Scientist: The binder covers a patch of short strands and loops on a gammaproteobacterial dUTP diphosphatase, and it is a 76-residue minibinder.

Target: MSAIQFKRLTKNATIPTRATDGSGGFDLYCTERVDLPPGQRMLLPTGIAMALPHGTCAMVWPRSGLAANRGIDRLAGFIDADYRGELHVSLINHGLDVVEFRPGDRIAQLVVTYCLTDSVEVDELDDTERGAGGFGSSGR

Starting binder: MIVTVEAEGRRFEIEFYPLIFDGPDDEEVRIRAPWRARDVETGEEVKVDVDAEFERDDRGRYWPYEVDAESWRRIR

In silico complex, binder last:
Amino acid sequence: MSAIQFKRLTKNATIPTRATDGSGGFDLYCTERVDLPPGQRMLLPTGIAMALPHGTCAMVWPRSGLAANRGIDRLAGFIDADYRGELHVSLINHGLDVVEFRPGDRIAQLVVTYCLTDSVEVDELDDTERGAGGFGSSGR
Amino acid sequence: MIVTVEAEGRRFEIEFYPLIFDGPDDEEVRIRAPWRARDVETGEEVKVDVDAEFERDDRGRYWPYEVDAESWRRIR
């Protein structure tokens, strides 16, 4: 597997990093000082572009602390492997207070995963123990 | 940007940072929300209920140009 390539587009950008060796995601960092008022959606620049290995895609996920403590969630965030533009993080504030972000703040995380793109139509699917009735008892 | 406002007989300084909206092309936007502020005379940090108009600059960032304060309260 090839490594994920990150390119710094601005001098003040922070290269995405994993929080620990066991983390599945890379922290994305804000490059500007901004306010995010309640009920509003903001598009935050990261100053980073990337190249993903063939057969992969990336997803932007919220940071659990921002979500749990401040009510900040992300909007959208699926990134195709051939996208070379600046990564932006779209955030919405479901909380009651204005949230300030500063350069170098961690605003989201990036998860890179394999993605299957081939598909075929079939007339039948193989049976499994779970089947269509796996939601408990009588196969509803 | 620092703006001085008055609410309920007291004066406050609010430091605003720009807004970067996802998608809108509007030249101006109105925001009503509580912002952190500092009482000019006592230095106390409070929340001020702000009603402000923001306008877009050449870089697409929104800065306040008309700022009103309706009320204030202590931070809990």

How do they meet?

Colleague: Binder loop 17–22 runs along the target's R33–D35 and Q40–L43, pairing backbone with backbone. The binder's I31, A33 and W35 cover the target's P37 and P38, while K47, R59 and R61 reach the target's acidic D97 and E32. All the structures and binding changes here are computed predictions, not observations.

Scientist: What does I20F/A33E/R59L do to target engagement?

Colleague: It is predicted to weaken it. No reliable bound structure emerges, so explanations are inferences from the earlier contacts. Phenylalanine may crowd the target's V34, glutamate puts charge beside its P38, and leucine cannot keep the salt bridge to its E32. The starting binder remains the working design.

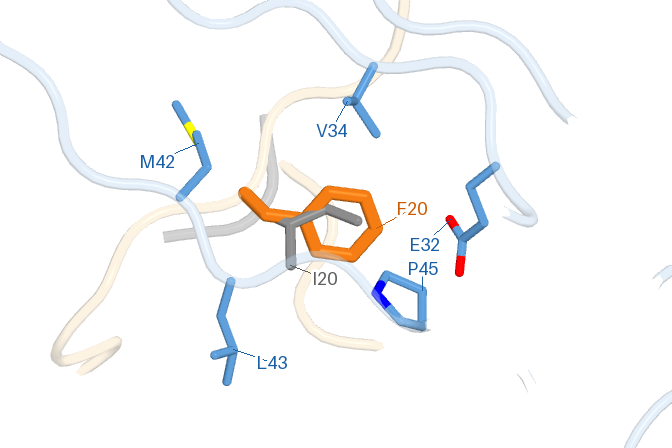
I20F overlaid on the earlier pose near target V34 and L43, with the old side chain gray, the new orange and target residues blue. In every panel, a dashed line is a polar contact in that particular model; the text counts only contacts that most of the models share.

Scientist: Is P18K/D22I/A33K a tighter or looser binder?

Colleague: Looser, by prediction, with no clear placement. Binder P18 and D22 lie against the target's V34 and L43, and A33 against its P38. Long lysines may fit poorly where compact residues sat, though any of the substitutions could be responsible.

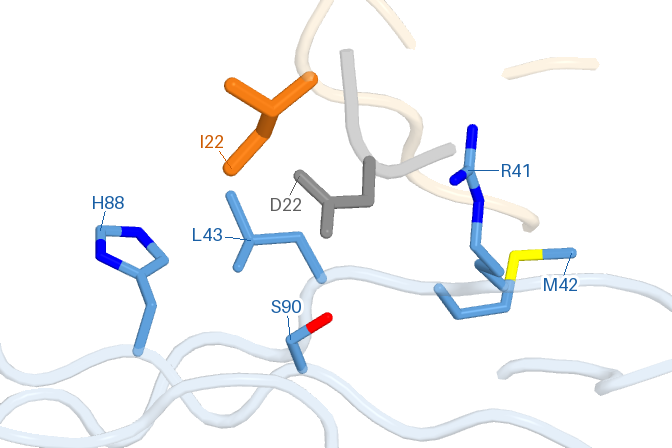
D22I overlaid on the earlier pose, beside target R41, M42 and L43.

Scientist: What's the binding outcome of Y17N/F21P/K47Y?

Colleague: A large predicted improvement, making this the working design. N17 gives up tyrosine's hydrogen bond to target R33, but its amide bonds to target D35 and E100. P21 only grazes the target, where phenylalanine lay against Q40 and M42, and Y47 rests on target D97 without the salt bridge. Binder D22 gains backbone pairing with target R41 and contact with M42. Proline may preshape the loop for that, but no substitution is tested alone.

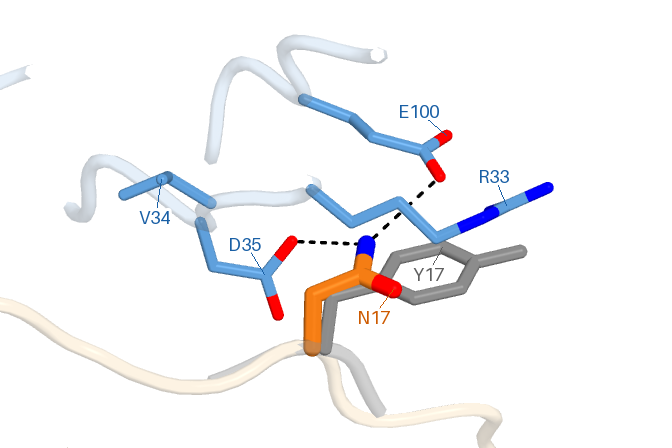
Y17N among target R33, V34, D35 and E100.

Scientist: How does I20V/A33L/R61D affect engagement?

Colleague: Probably much weaker engagement, and the complex is unresolved. Valine offers target V34 less nonpolar surface, and leucine needs more room at target P38. Aspartate replaces the arginine paired with target E32, likely turning attraction into repulsion.

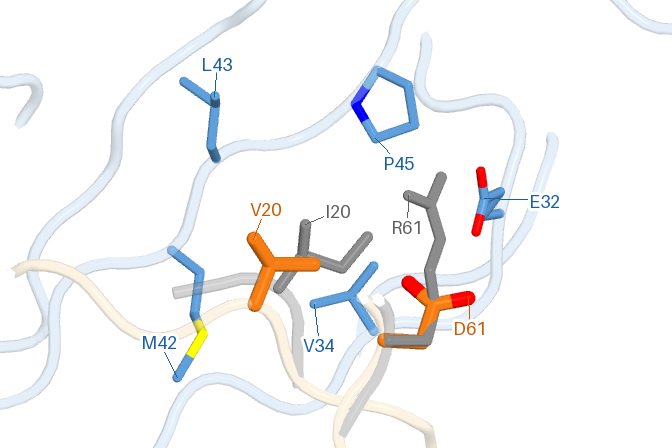
I20V and R61D overlaid on the earlier pose, with target E32, V34 and L43.

Scientist: Tighter or looser with P18D/R36N/R73Y?

Colleague: Much looser in the prediction, with no dependable pose. In the working design, binder P18 pairs its backbone with target D35, so aspartate brings a negative charge near an acidic stretch. Tyrosine removes a salt bridge that binder R73 now makes to target D97. Binder R36 has no lasting contact to lose.

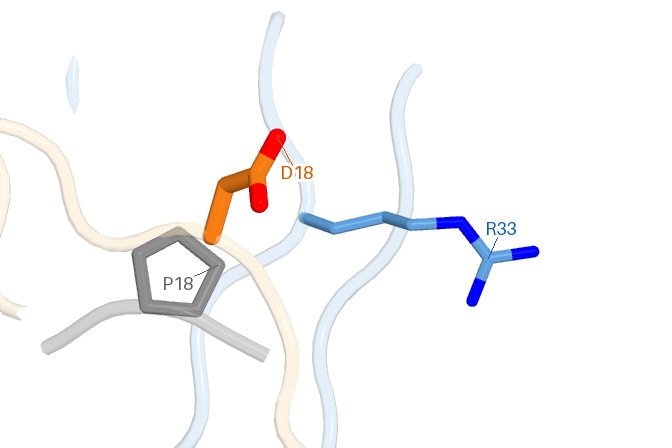
P18D overlaid on the earlier pose beside target R33.

Scientist: What comes of E15D/L19V/R73M?

Colleague: A large reduction in predicted binding, without a settled structure. Binder L19 spans the target's D35, P37 and M42, and shorter, branched valine may not fill that space. Methionine cannot form R73's salt bridge, while binder E15 only skims the target.

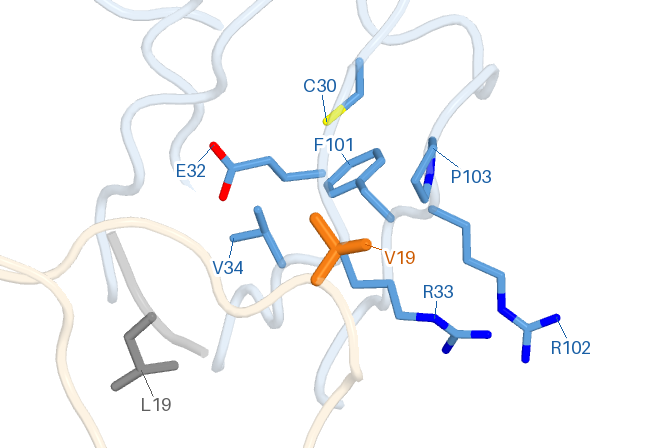
L19V overlaid on the earlier pose, with target E32, R33 and V34 among the residues drawn.

Scientist: What would P21F/E27P/P34Y mean for engagement?

Colleague: It is expected to be far weaker, and the placement is uncertain. Restoring phenylalanine may undo the shape of the binding loop. Tyrosine adds bulk where binder P34 meets target D97, and proline at 27, which has no steady target contact, could strain another loop.

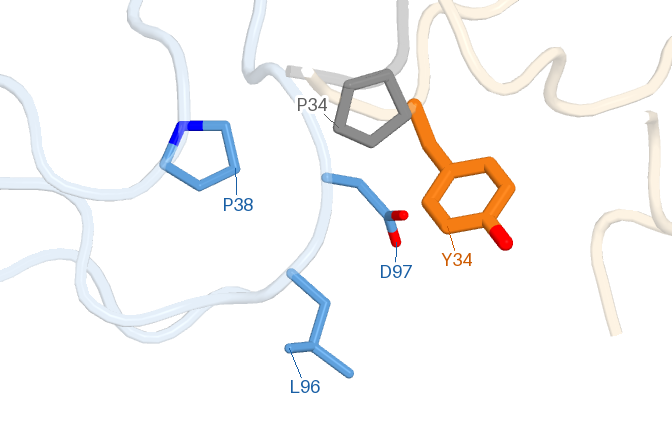
P34Y near target P38, L96 and D97.

Scientist: Does I2T/V29L/Y47L bind more tightly or more loosely?

Colleague: More tightly, as modelled, and it becomes the working design. Binder positions 2 and 29 make no steady target contact before or after. L47 only brushes target D97, and binder R73 loses its salt bridge there. The contacts don't explain this gain.

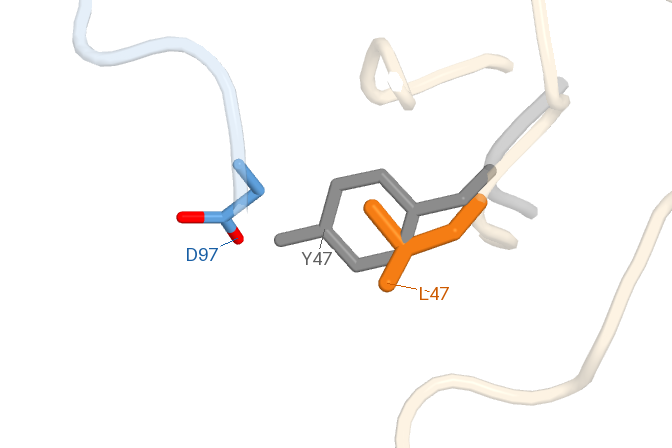
Y47L beside target D97.

Scientist: And the outcome of N17S/I20Y/P21F?

Colleague: A steep predicted drop, with no trustworthy pose. Serine is probably too short to bridge target D35 and E100 as N17 does. Tyrosine may crowd the spot where binder I20 pairs with target L43, and phenylalanine again displaces P21, which now leans on target M42.

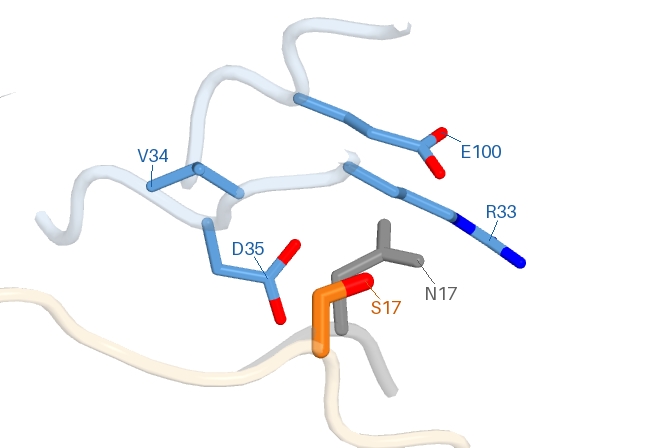
N17S with target R33, V34, D35 and E100.

Scientist: How does engagement respond to L19F/A33R/R36K?

Colleague: It probably weakens greatly, and the binder finds no definite position. A rigid ring may not fit leucine's place between target P37 and M42, and arginine is far larger than the alanine against target P38. The conservative change at binder 36 removes no steady contact.

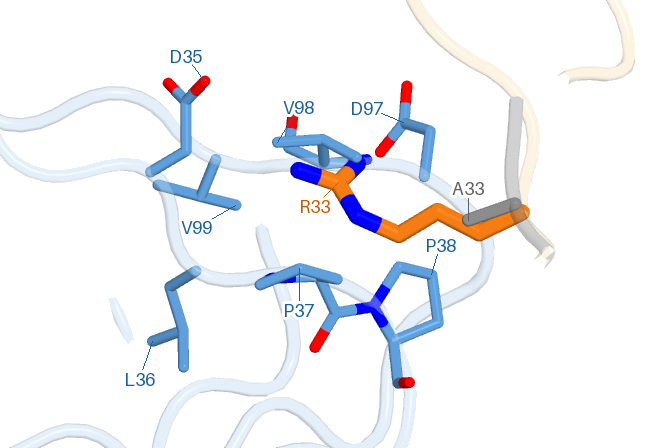
A33R overlaid on the earlier pose near target P37, P38 and D97.

Scientist: Is D22M/A33M/R61K tighter or looser?

Colleague: Far looser by prediction, with the structure in doubt. Binder D22 by now hydrogen-bonds to target S90 as well as R41, and methionine cannot replace its carboxylate. Position 33 again grows, and lysine keeps R61's charge but may not reach target E32 as well.

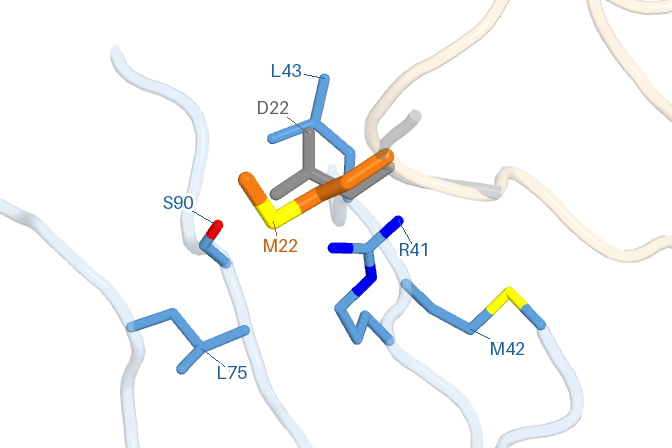
D22M near target R41, M42, L43 and S90.

Scientist: What happens to binding with E15M/F16L/I31V?

Colleague: A large computed reduction, again without a reliable pose. Valine trims binder I31 where it covers target P37 and Q40. Binder E15 and F16 hardly reach target D35, though changing them might disturb the strand leading into the binding loop.

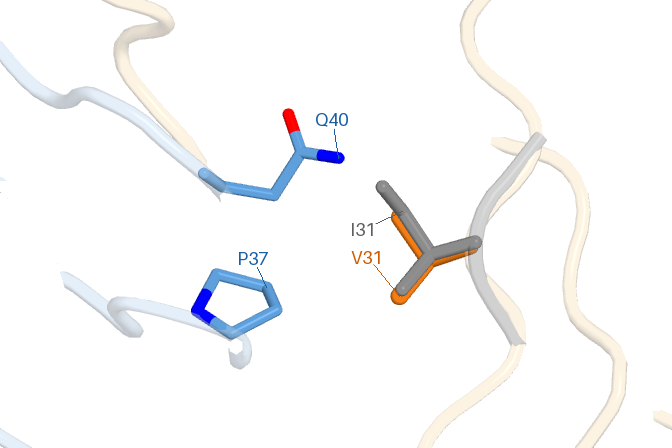
I31V overlaid on the earlier pose beside target P37 and Q40.

Scientist: What do you expect of engagement with F16I/L19Y/L47K?

Colleague: Probably much weaker, with no well-defined complex. Tyrosine puts a bulky, polar-tipped ring into L19's place by target P37 and M42, and binder F16 changes again. Lysine at 47 should suit target D97, as in the starting design, so it is the less likely cause.

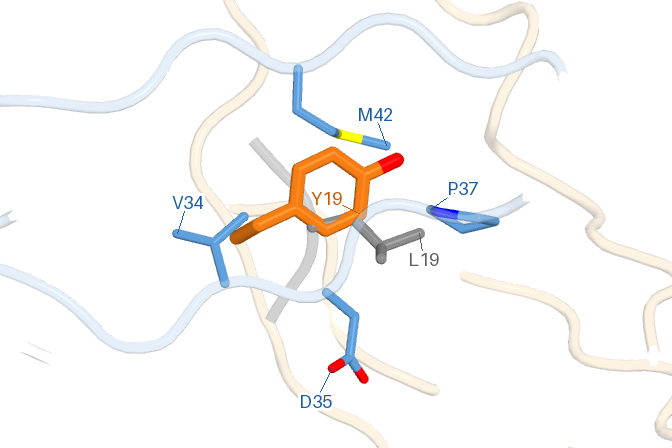
L19Y overlaid on the earlier pose among target V34, D35, P37 and M42.

Scientist: Tighter or looser for P18K/W35M/R61K?

Colleague: Predicted to be much looser, with an uncertain arrangement. Binder W35 hydrogen-bonds to target D35 and lays its ring against P37 and V98. Methionine has neither the donor nor the broad face. Both lysines have also appeared in weaker variants, so the blame cannot be assigned.

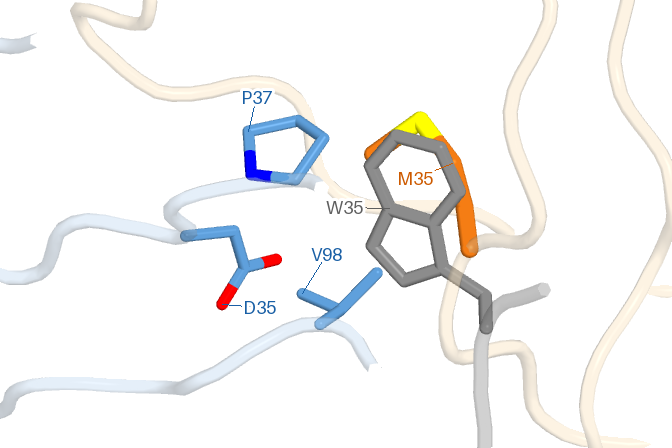
W35M near target D35, P37 and V98.

Scientist: What's the result of N17S/I20Y/W35M?

Colleague: A large modelled loss, and no firm pose. Binder N17 and W35 both hydrogen-bond to target D35, so changing them together may strip that carboxylate of partners. Tyrosine again adds bulk beside target V34.

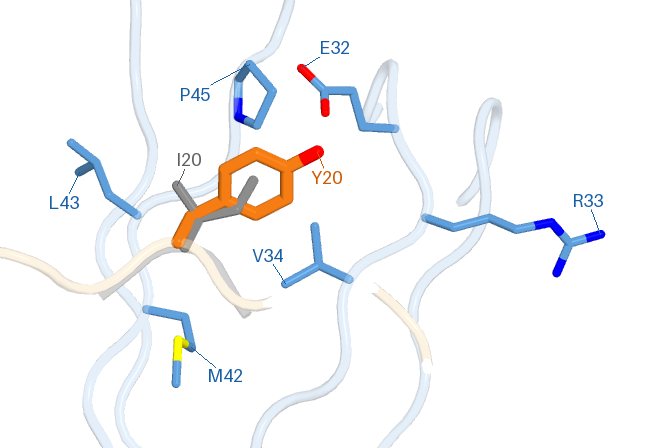
I20Y overlaid on the earlier pose near target V34, M42 and L43.

Scientist: What is the consequence of N17R/G23Y/W35H for engagement?

Colleague: Probably far weaker engagement, with the placement unresolved. Arginine complements target D35 and E100 in charge but may be too long for asparagine's niche. Histidine can donate a hydrogen bond yet covers less than tryptophan. Binder G23 only grazes target R41, but its flexibility may help the loop turn.

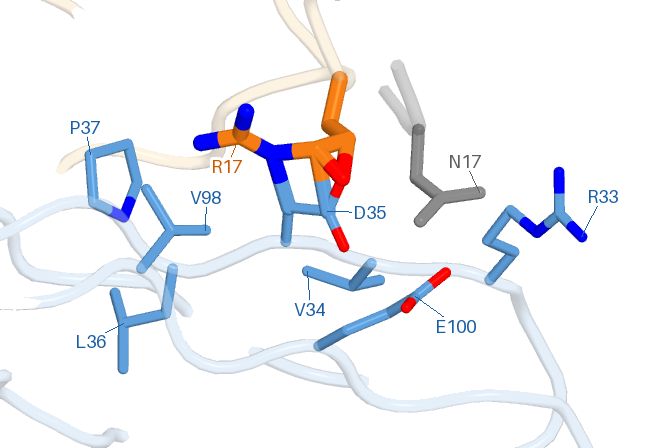
N17R among target R33, D35 and E100.

Scientist: Does P18Y/A33P/R59K tighten or loosen binding?

Colleague: The prediction is much looser, without a dependable structure. Tyrosine may crowd target R33. Proline removes a backbone NH from the binder strand facing target P38, which could distort it. Lysine retains R59's charge near target E32 and looks the mildest change.

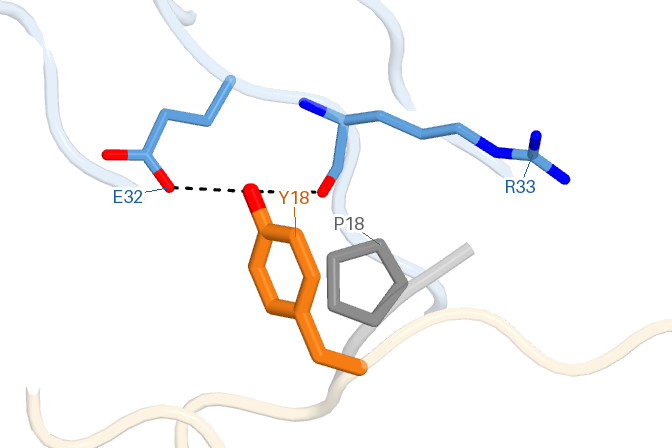
P18Y overlaid on the earlier pose beside target E32 and R33.

Scientist: What's the binding outcome of P18A/L47K/R59F?

Colleague: A predicted improvement, and this variant becomes the working design. A18 keeps the backbone bond to target D35 and adds pairing with R33, plausibly because alanine has the NH that proline lacks. The larger replacements at 18 have it too, but may not fit. K47 restores the salt bridge to target D97. F59 loses the one to E32 and makes no steady contact, so that bridge appears dispensable. The substitutions share the credit.

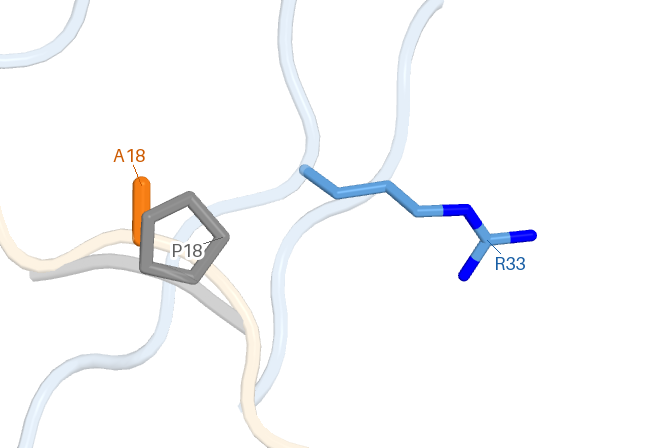
P18A beside target R33.

Scientist: How does L19R/I20V/D22L change engagement?

Colleague: It probably becomes far weaker, and no convincing complex forms. Arginine puts charge against target P37 and M42, valine reduces the cover on V34, and leucine cannot make D22's side-chain hydrogen bond to target S90.

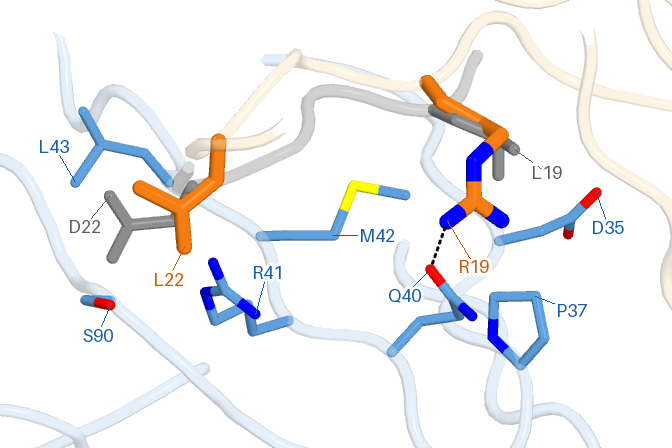
D22L and L19R near target P37, R41, M42 and S90.

Scientist: Which design is best overall?

Colleague: The one carrying I2T/Y17N/P18A/F21P/V29L/R59F, with position 47 back at lysine. It has a confidently modelled interface and is predicted to bind far better than the start.

Final binder: MTVTVEAEGRRFEIEFNALIPDGPDDEELRIRAPWRARDVETGEEVKVDVDAEFERDDFGRYWPYEVDAESWRRIR

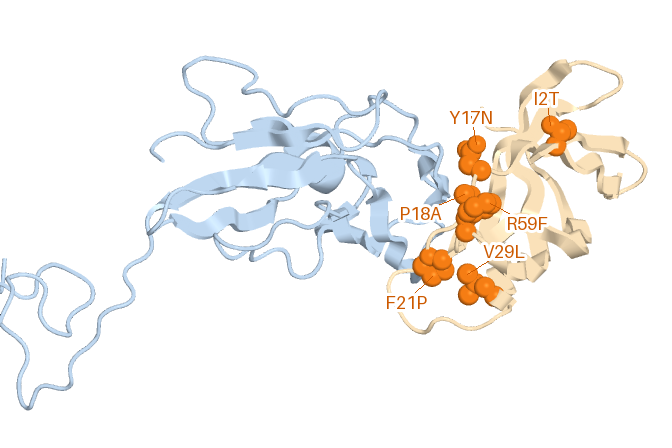
The final complex, with the target pale blue, the binder pale orange and side chains that differ from the start as orange spheres.

Scientist: What does this target want from a binder?

Colleague: The predictions favor a loop that pairs its backbone with the target's R33, D35, R41 and L43. In that binder loop, they favor a compact amide at 17 for target D35 and E100, alanine at 18, and leucine and isoleucine at 19 and 20 over target P37, M42 and V34. Proline at 21 leads into aspartate at 22, which reaches target S90.

On the binder's sheet, I31 and a small A33 cover the target's prolines, and W35 supplies both a broad ring and a hydrogen bond to target D35. At the edges, K47 and R61 meet target D97 and E32, although improved variants also come without a charge at 47 or 59.

They disfavor bulky residues at binder 17, 18 and 33, resizing 19 or 20, nonpolar residues at 22, a smaller side chain at 35 and an acid at 61. Because the substitutions always come in groups, each of these preferences is an inference.